The surface covered by the binder ran from an acidic loop near the target's N-terminus, across a second loop, and onto a largely nonpolar patch formed by neighboring helices. The target was a helix-turn-helix transcriptional regulator from Phyllobacteriaceae, and the 93-residue minibinder met it mainly with its second and third helices. All structures and binding outcomes here were computed predictions, not assay measurements.

Target sequence: MTSKAAETIFDQPVDSDTLGSRIFRARDAAGMEREAVARNIGIKPSTLDSWEKDRSEPKAHHVVRLSGMLGVSPSWMLGGIGKAPLSDTLTDEVRMIRRQLEEIKSFRDQTTAAIDSIEKTLDRILAIDDDEQ

Starting binder: GVEKLEEVVKEALKNQDEEMVERVIEAAKNANNRYKIAETLKEEGIMSEEEVEKVKEAIIERGEKRLGKIYGKGNSELIKKVFKKIKKEIEKQ

Predicted structure:
Amino acid sequence: MTSKAAETIFDQPVDSDTLGSRIFRARDAAGMEREAVARNIGIKPSTLDSWEKDRSEPKAHHVVRLSGMLGVSPSWMLGGIGKAPLSDTLTDEVRMIRRQLEEIKSFRDQTTAAIDSIEKTLDRILAIDDDEQ
Amino acid sequence: GVEKLEEVVKEALKNQDEEMVERVIEAAKNANNRYKIAETLKEEGIMSEEEVEKVKEAIIERGEKRLGKIYGKGNSELIKKVFKKIKKEIEKQ
Repeated sequence: MTSKAAETIFDQPVDSDTLGSRIFRARDAAGMEREAVARNIGIKPSTLDSWEKDRSEPKAHHVVRLSGMLGVSPSWMLGGIGKAPLSDTLTDEVRMIRRQLEEIKSFRDQTTAAIDSIEKTLDRILAIDDDEQ
Repeated sequence: GVEKLEEVVKEALKNQDEEMVERVIEAAKNANNRYKIAETLKEEGIMSEEEVEKVKEAIIERGEKRLGKIYGKGNSELIKKVFKKIKKEIEKQ
């Protein structure tokens, strides 16, 4: 596990005018958890996370389901045209920071898992050495 | 389709660094996908023809603006030119 991805996230411009950002903004304004939205439309939470972070894009039927569930039009979701989410009072800067924080938490989780793996390996080595005495 | 779109971007940006080329290719692919979604929603009666045309124009404009913010200092004319070519290629499909 490397810090390259973390540096890339911090070094790249944060863009609040993408399909993924509009999905996140609509979900955030609706007050819904990613897991709940994913369950209701029949996808994995990791798939919704991927869409919100612009790593992949939904298909037409998912755009319809998301827009209806989250209270926005498909035209707003696709192109930013028309009425924005009713509860969308956060600045673009705050939304960008929240997206960055979620990315950092993902890296934290990955780092924790790697540390746990190393600690388990060390424990096995030390247990073997102890038995040989 | 998508292969021709990549060729259009690579040719238009052949003297630019690889990171810029890859990002513009990604933007072009995303625009193409969103065009297809909008057309599907028109065919299904969910979006009117007027809405679809506005969305298509917004997709191109927002992509151009976004990449213009990232690369536009010294490259604004190039970004405009490549997005005109992207639009033309998507509309041929």

Every change was made in the binder and judged against the working design, meaning the best one so far.

The first design was M47L+I59S. Loop residue M47 rested on target S75, while I59 in helix 3 grazed target L78. The pair was predicted to bind more weakly. L47 still met S75, but S59 had no steady contact and binder A58 lost target I81. Reduced nonpolar packing may have been the cost, though neither change was tested alone.

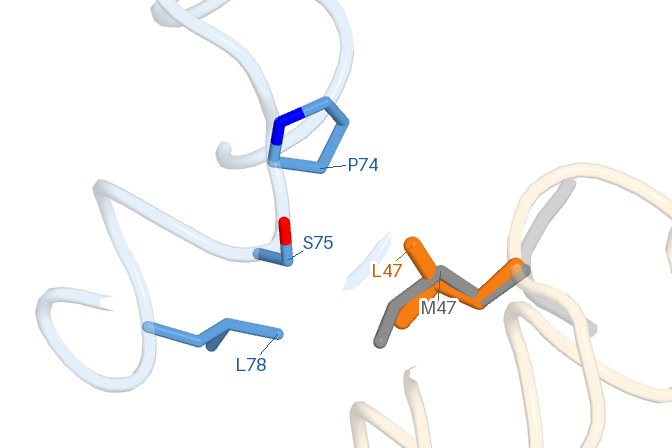
M47L beside target P74, S75 and L78, with the old side chain gray, the new one orange and target residues blue. The close-ups each come from a single predicted structure, whose polar contacts are dashed; the discussion ignores those that don't recur across predictions.

V55T+I70R changed two helix 3 residues: V55 lay against target S75, L78 and I81, and I70 against target P13. The calculation favored it, and it became the working design. T55 kept only L78, R70 had no steady partner, and binder M47 gained target P74. With more contacts lost than gained, the interface offered no clear explanation.

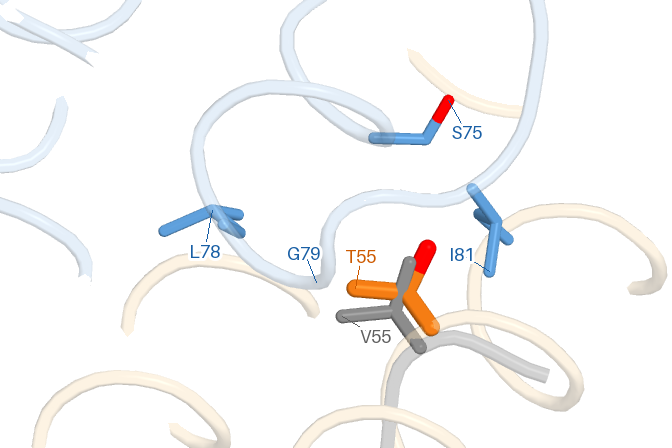
V55T with target S75, L78, G79 and I81.

Next came R23N+K54M+R62Y. Binder R23 and K54 only brushed target Q12 and I81, respectively, while R62 in helix 3 formed a salt bridge with target D17 and hydrogen bonds to the backbone of G79 and G80. The modelled interface deteriorated sharply. N23 lost contact, M54 packed on I81, and Y62 lay along target D15, D17 and T18, hydrogen-bonding to D15. Losing the arginine's polar network was a plausible cause, although three changes shared the result.

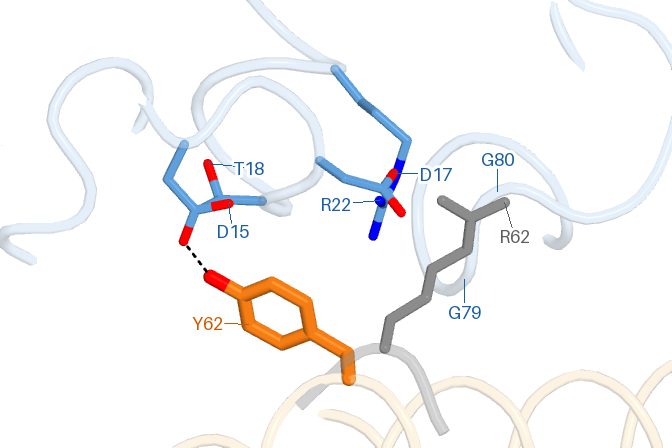
R62Y with target D15, D17, T18, R22, G79 and G80.

In N33Q+I46L+K54T, the original N33 in helix 2 hydrogen-bonded to target E57, loop residue I46 sat on target V64, and K54 skimmed target I81. Predicted binding was about the same. Q33 packed on target L19 and E57, T54 met I81, and L46 loosened from V64. Binder N30 gained hydrogen bonds to target L19 and D54 while binder R34 lost its salt bridge to E57, so gains and losses may have cancelled.

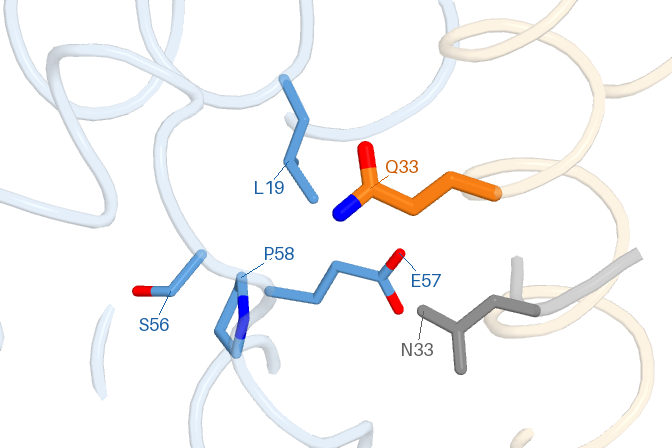
N33Q with target L19, S56, E57 and P58.

L41M+E51L replaced a helix 2 leucine seated on target V64 and P74, and a helix 3 glutamate at the fringe of target S75 and I81. It was strongly disfavored by the calculation. Yet M41 added target V63 and L78, and L51 packed on S75. The contacts did not account for the drop, a reminder that touching more residues need not mean fitting better.

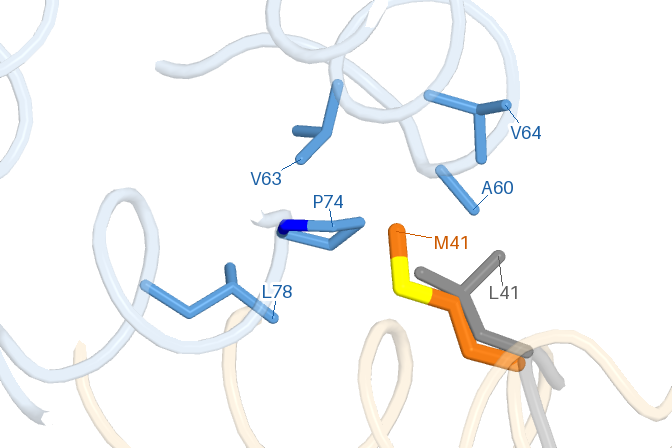
L41M with target A60, V63, V64, P74 and L78.

K65Q altered a helix 3 lysine with no steady target contact. The calculation was essentially indifferent. Glutamine found no partner either, as suited a position outside the interface.

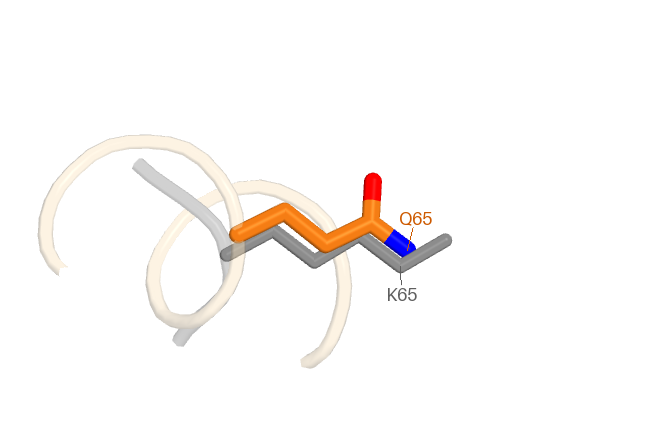
K65Q, with no target residue near enough to draw.

R62H replaced only the arginine linking target D17 to the G79 and G80 backbone. This design was predicted to bind more weakly. H62 touched D17 and G79 but made neither the salt bridge nor the hydrogen bonds. Like tyrosine, histidine probably could not substitute for a long, positive side chain with several hydrogen-bond donors, even though arginine sat near the like charge of target R22.

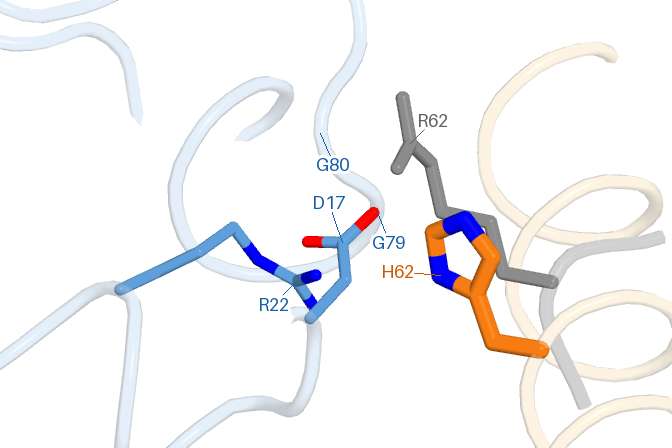
R62H with target D17, R22, G79 and G80.

N33H+A38Y changed the hydrogen-bond partner of target E57 and a helix 2 alanine lying just within reach of target L78. The calculation disfavored it heavily. The binder could not be placed with confidence, so no new contacts could be read. A large ring in place of a methyl group might have crowded the interface or the binder's own helices.

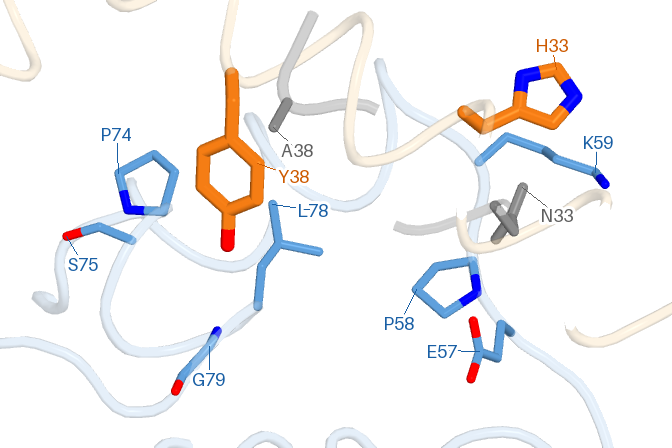
A38Y and N33H with target E57, P58, K59, P74, S75, L78 and G79.

E26K+N33H+T40E lay entirely in helix 2, where E26 grazed target D54, N33 bonded to target E57, and T40 rested on target A60. The modelled interface improved, and all three were carried forward. K26 hydrogen-bonded to the D54 backbone, H33 packed on E57 and bonded to the backbone of target P58, and E40 stayed on A60. The backbone bonds and a positive charge near an acidic loop may both have helped. Histidine's fit here also cast suspicion on A38Y in the preceding design.

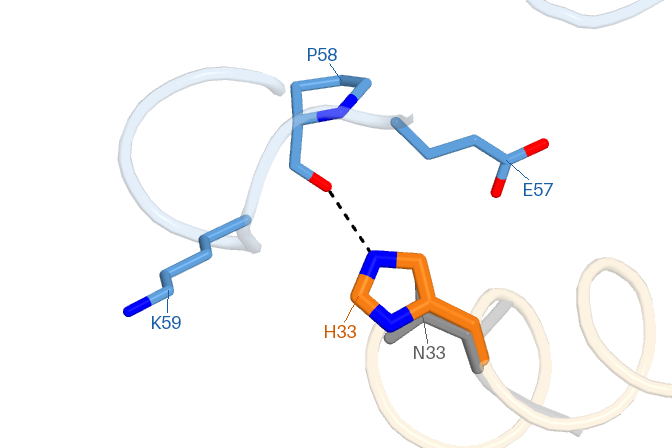
N33H with target E57, P58 and K59.

E51D+A58R involved two helix 3 residues, E51 at the edge of target S75 and I81, and A58 against target G79. Predicted binding was much weaker. D51 lost contact and R58 reached G79 and I81, while binder R34, R62 and R66 lost packing on target L78, G80 and T18, respectively. The bulky arginine may have wedged the helix away, but both designs that replaced E51 fared badly, so that position could also have mattered.

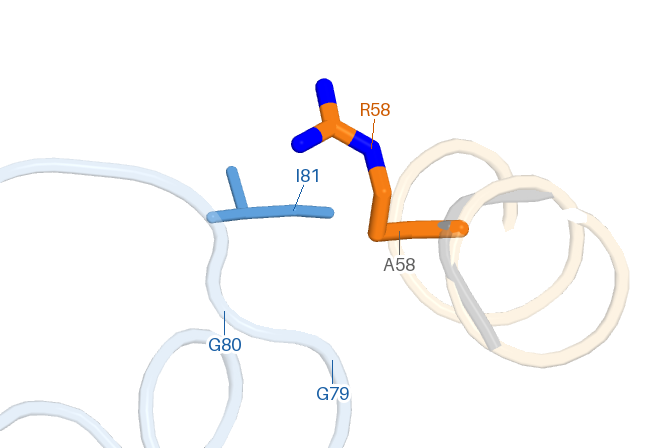
A58R with target G79, G80 and I81.

K54A+R66I changed the lysine near target I81 and a helix 3 arginine that packed on target D15 and T18 and formed a salt bridge with D15. The modelled interface held about level, and the working design stayed. A54 still brushed I81, and I66 packed on D15 without any charge pairing, suggesting that this salt bridge was dispensable.

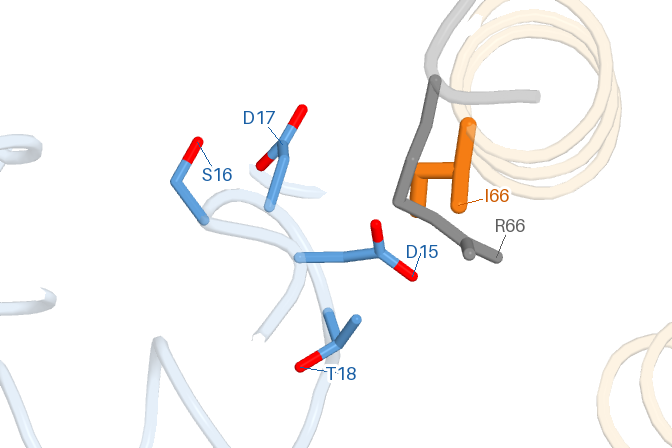
R66I with target D15, S16, D17 and T18.

R34Q replaced a helix 2 arginine that touched target L78 and formed a salt bridge with target E57, close to target R22. It was predicted to bind more tightly and became the working design. Q34 hydrogen-bonded to E57, kept L78 and added target L19. A neutral amide probably preserved the polar contact while relieving repulsion from R22.

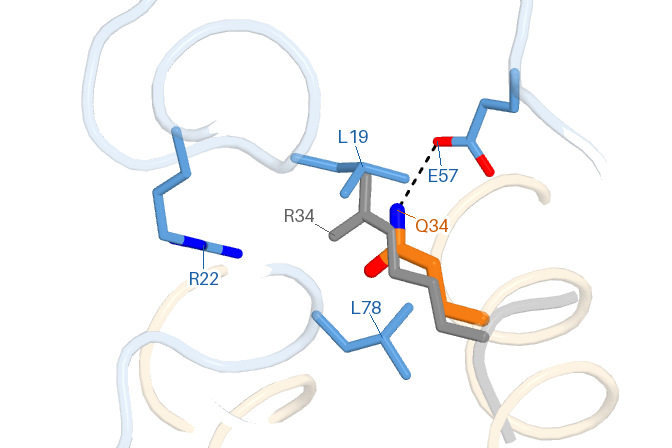
R34Q with target L19, R22, E57 and L78.

R66K swapped the arginine on target D15 and T18 for another positive residue. The modelled interface deteriorated greatly. K66 touched only T18, binder L41 lost target P74, and a salt bridge that binder R23 had by then formed with D15 disappeared. Since isoleucine had been tolerated, albeit before R34Q, packing against D15 seemed to matter more than charge.

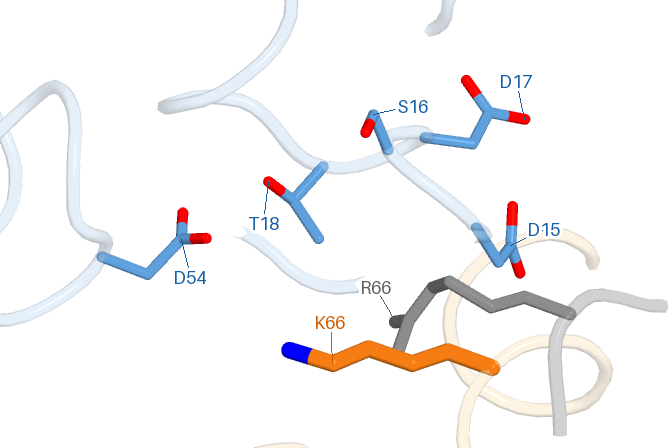
R66K with target D15, S16, D17, T18 and D54.

K54A by itself trimmed the lysine at the margin of target I81. Predicted binding hardly moved. Alanine kept the same faint contact, so the long side chain apparently contributed little.

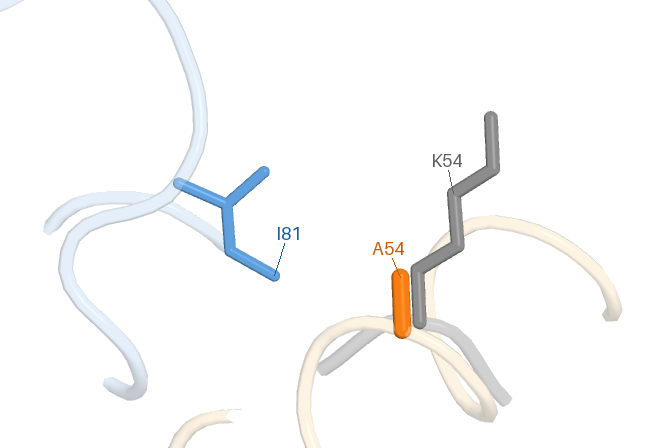
K54A beside target I81.

N30I+E40G changed helix 2 residues lying on target E57 and A60, respectively. The calculation strongly disfavored the pair. I30 stayed on E57, but G40 lost A60. Binder R23 also lost its bridge to target D15, K26 its bond to target D54, and Q34 its packing on E57. Glycine may have loosened the helix, or isoleucine may have suited its acidic neighbor poorly.

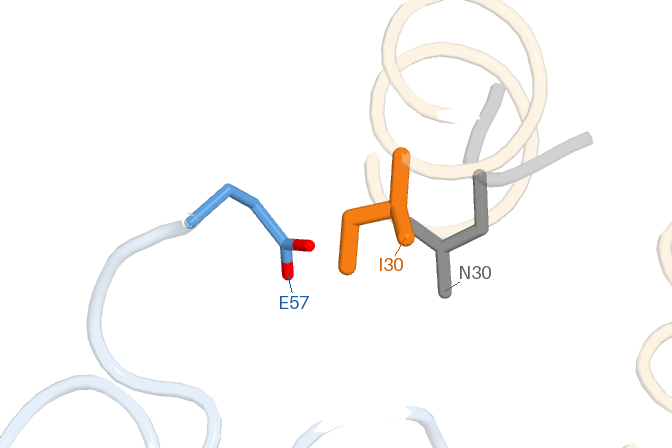
N30I beside target E57.

I46R+I59M+R66A replaced I46 on target V64, I59 near target L78 and G79, and R66 on target D15 and T18. It was predicted to bind far more weakly. R46 still met V64 and M59 packed on L78, but A66 scarcely reached D15, and binder R23 again lost its salt bridge. Poor coverage of D15 and a charge against nonpolar V64 were both plausible causes.

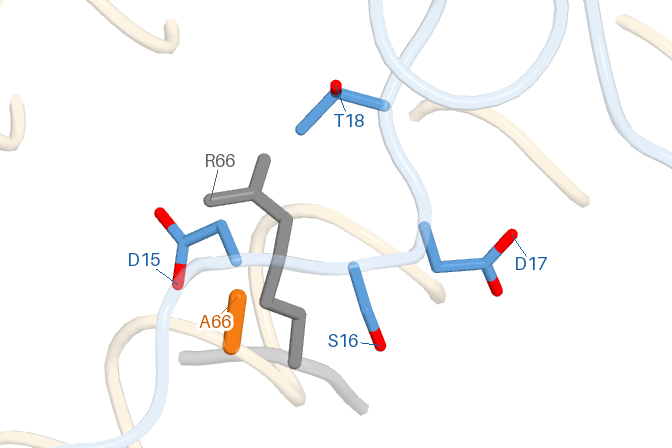
R66A with target D15, S16, D17 and T18.

The best design overall combined E26K+N33H+R34Q+T40E+V55T+I70R. It was predicted to bind far more tightly than the start, with a confidently modelled interface.

Final binder: GVEKLEEVVKEALKNQDEEMVERVIKAAKNANHQYKIAEELKEEGIMSEEEVEKTKEAIIERGEKRLGKRYGKGNSELIKKVFKKIKKEIEKQ

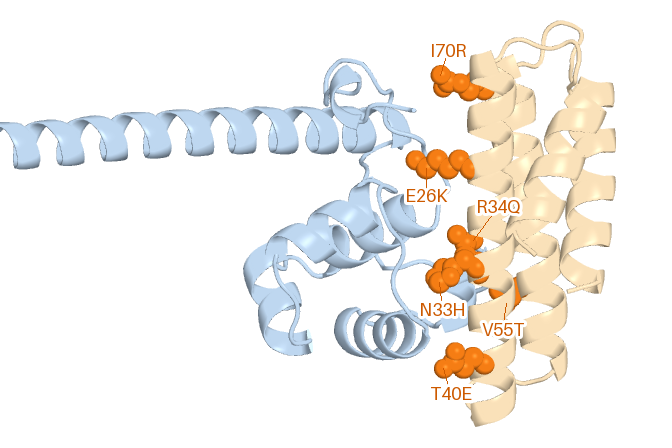
The final complex, with the target pale blue, the binder pale orange and side chains that differ from the start as orange spheres.

For this target, the predictions favored arginine at binder position 62, joining target D17 to the G79 and G80 backbone, and neutral glutamine at 34, bonding to target E57 without placing a charge near R22. At 66 they favored a side chain that packed on target D15, with R23 supplying another salt bridge there. Along the target's D54 to P58 loop, they favored the hydrogen-bond donors K26 and H33, introduced together with E40 over target A60.

The nonpolar patch around target V63, V64, P74 and L78 was covered by binder I37, L41, I46 and M47, with T55 and the small A58 alongside. Binder positions 54 and 65 looked tolerant. The predictions argued against rings at 62 and lysine at 66. Less certainly, since these came only in combinations, they also argued against bulk at 38 or 58, glycine at 40, a charge at 46, alanine at 66 and replacing E51.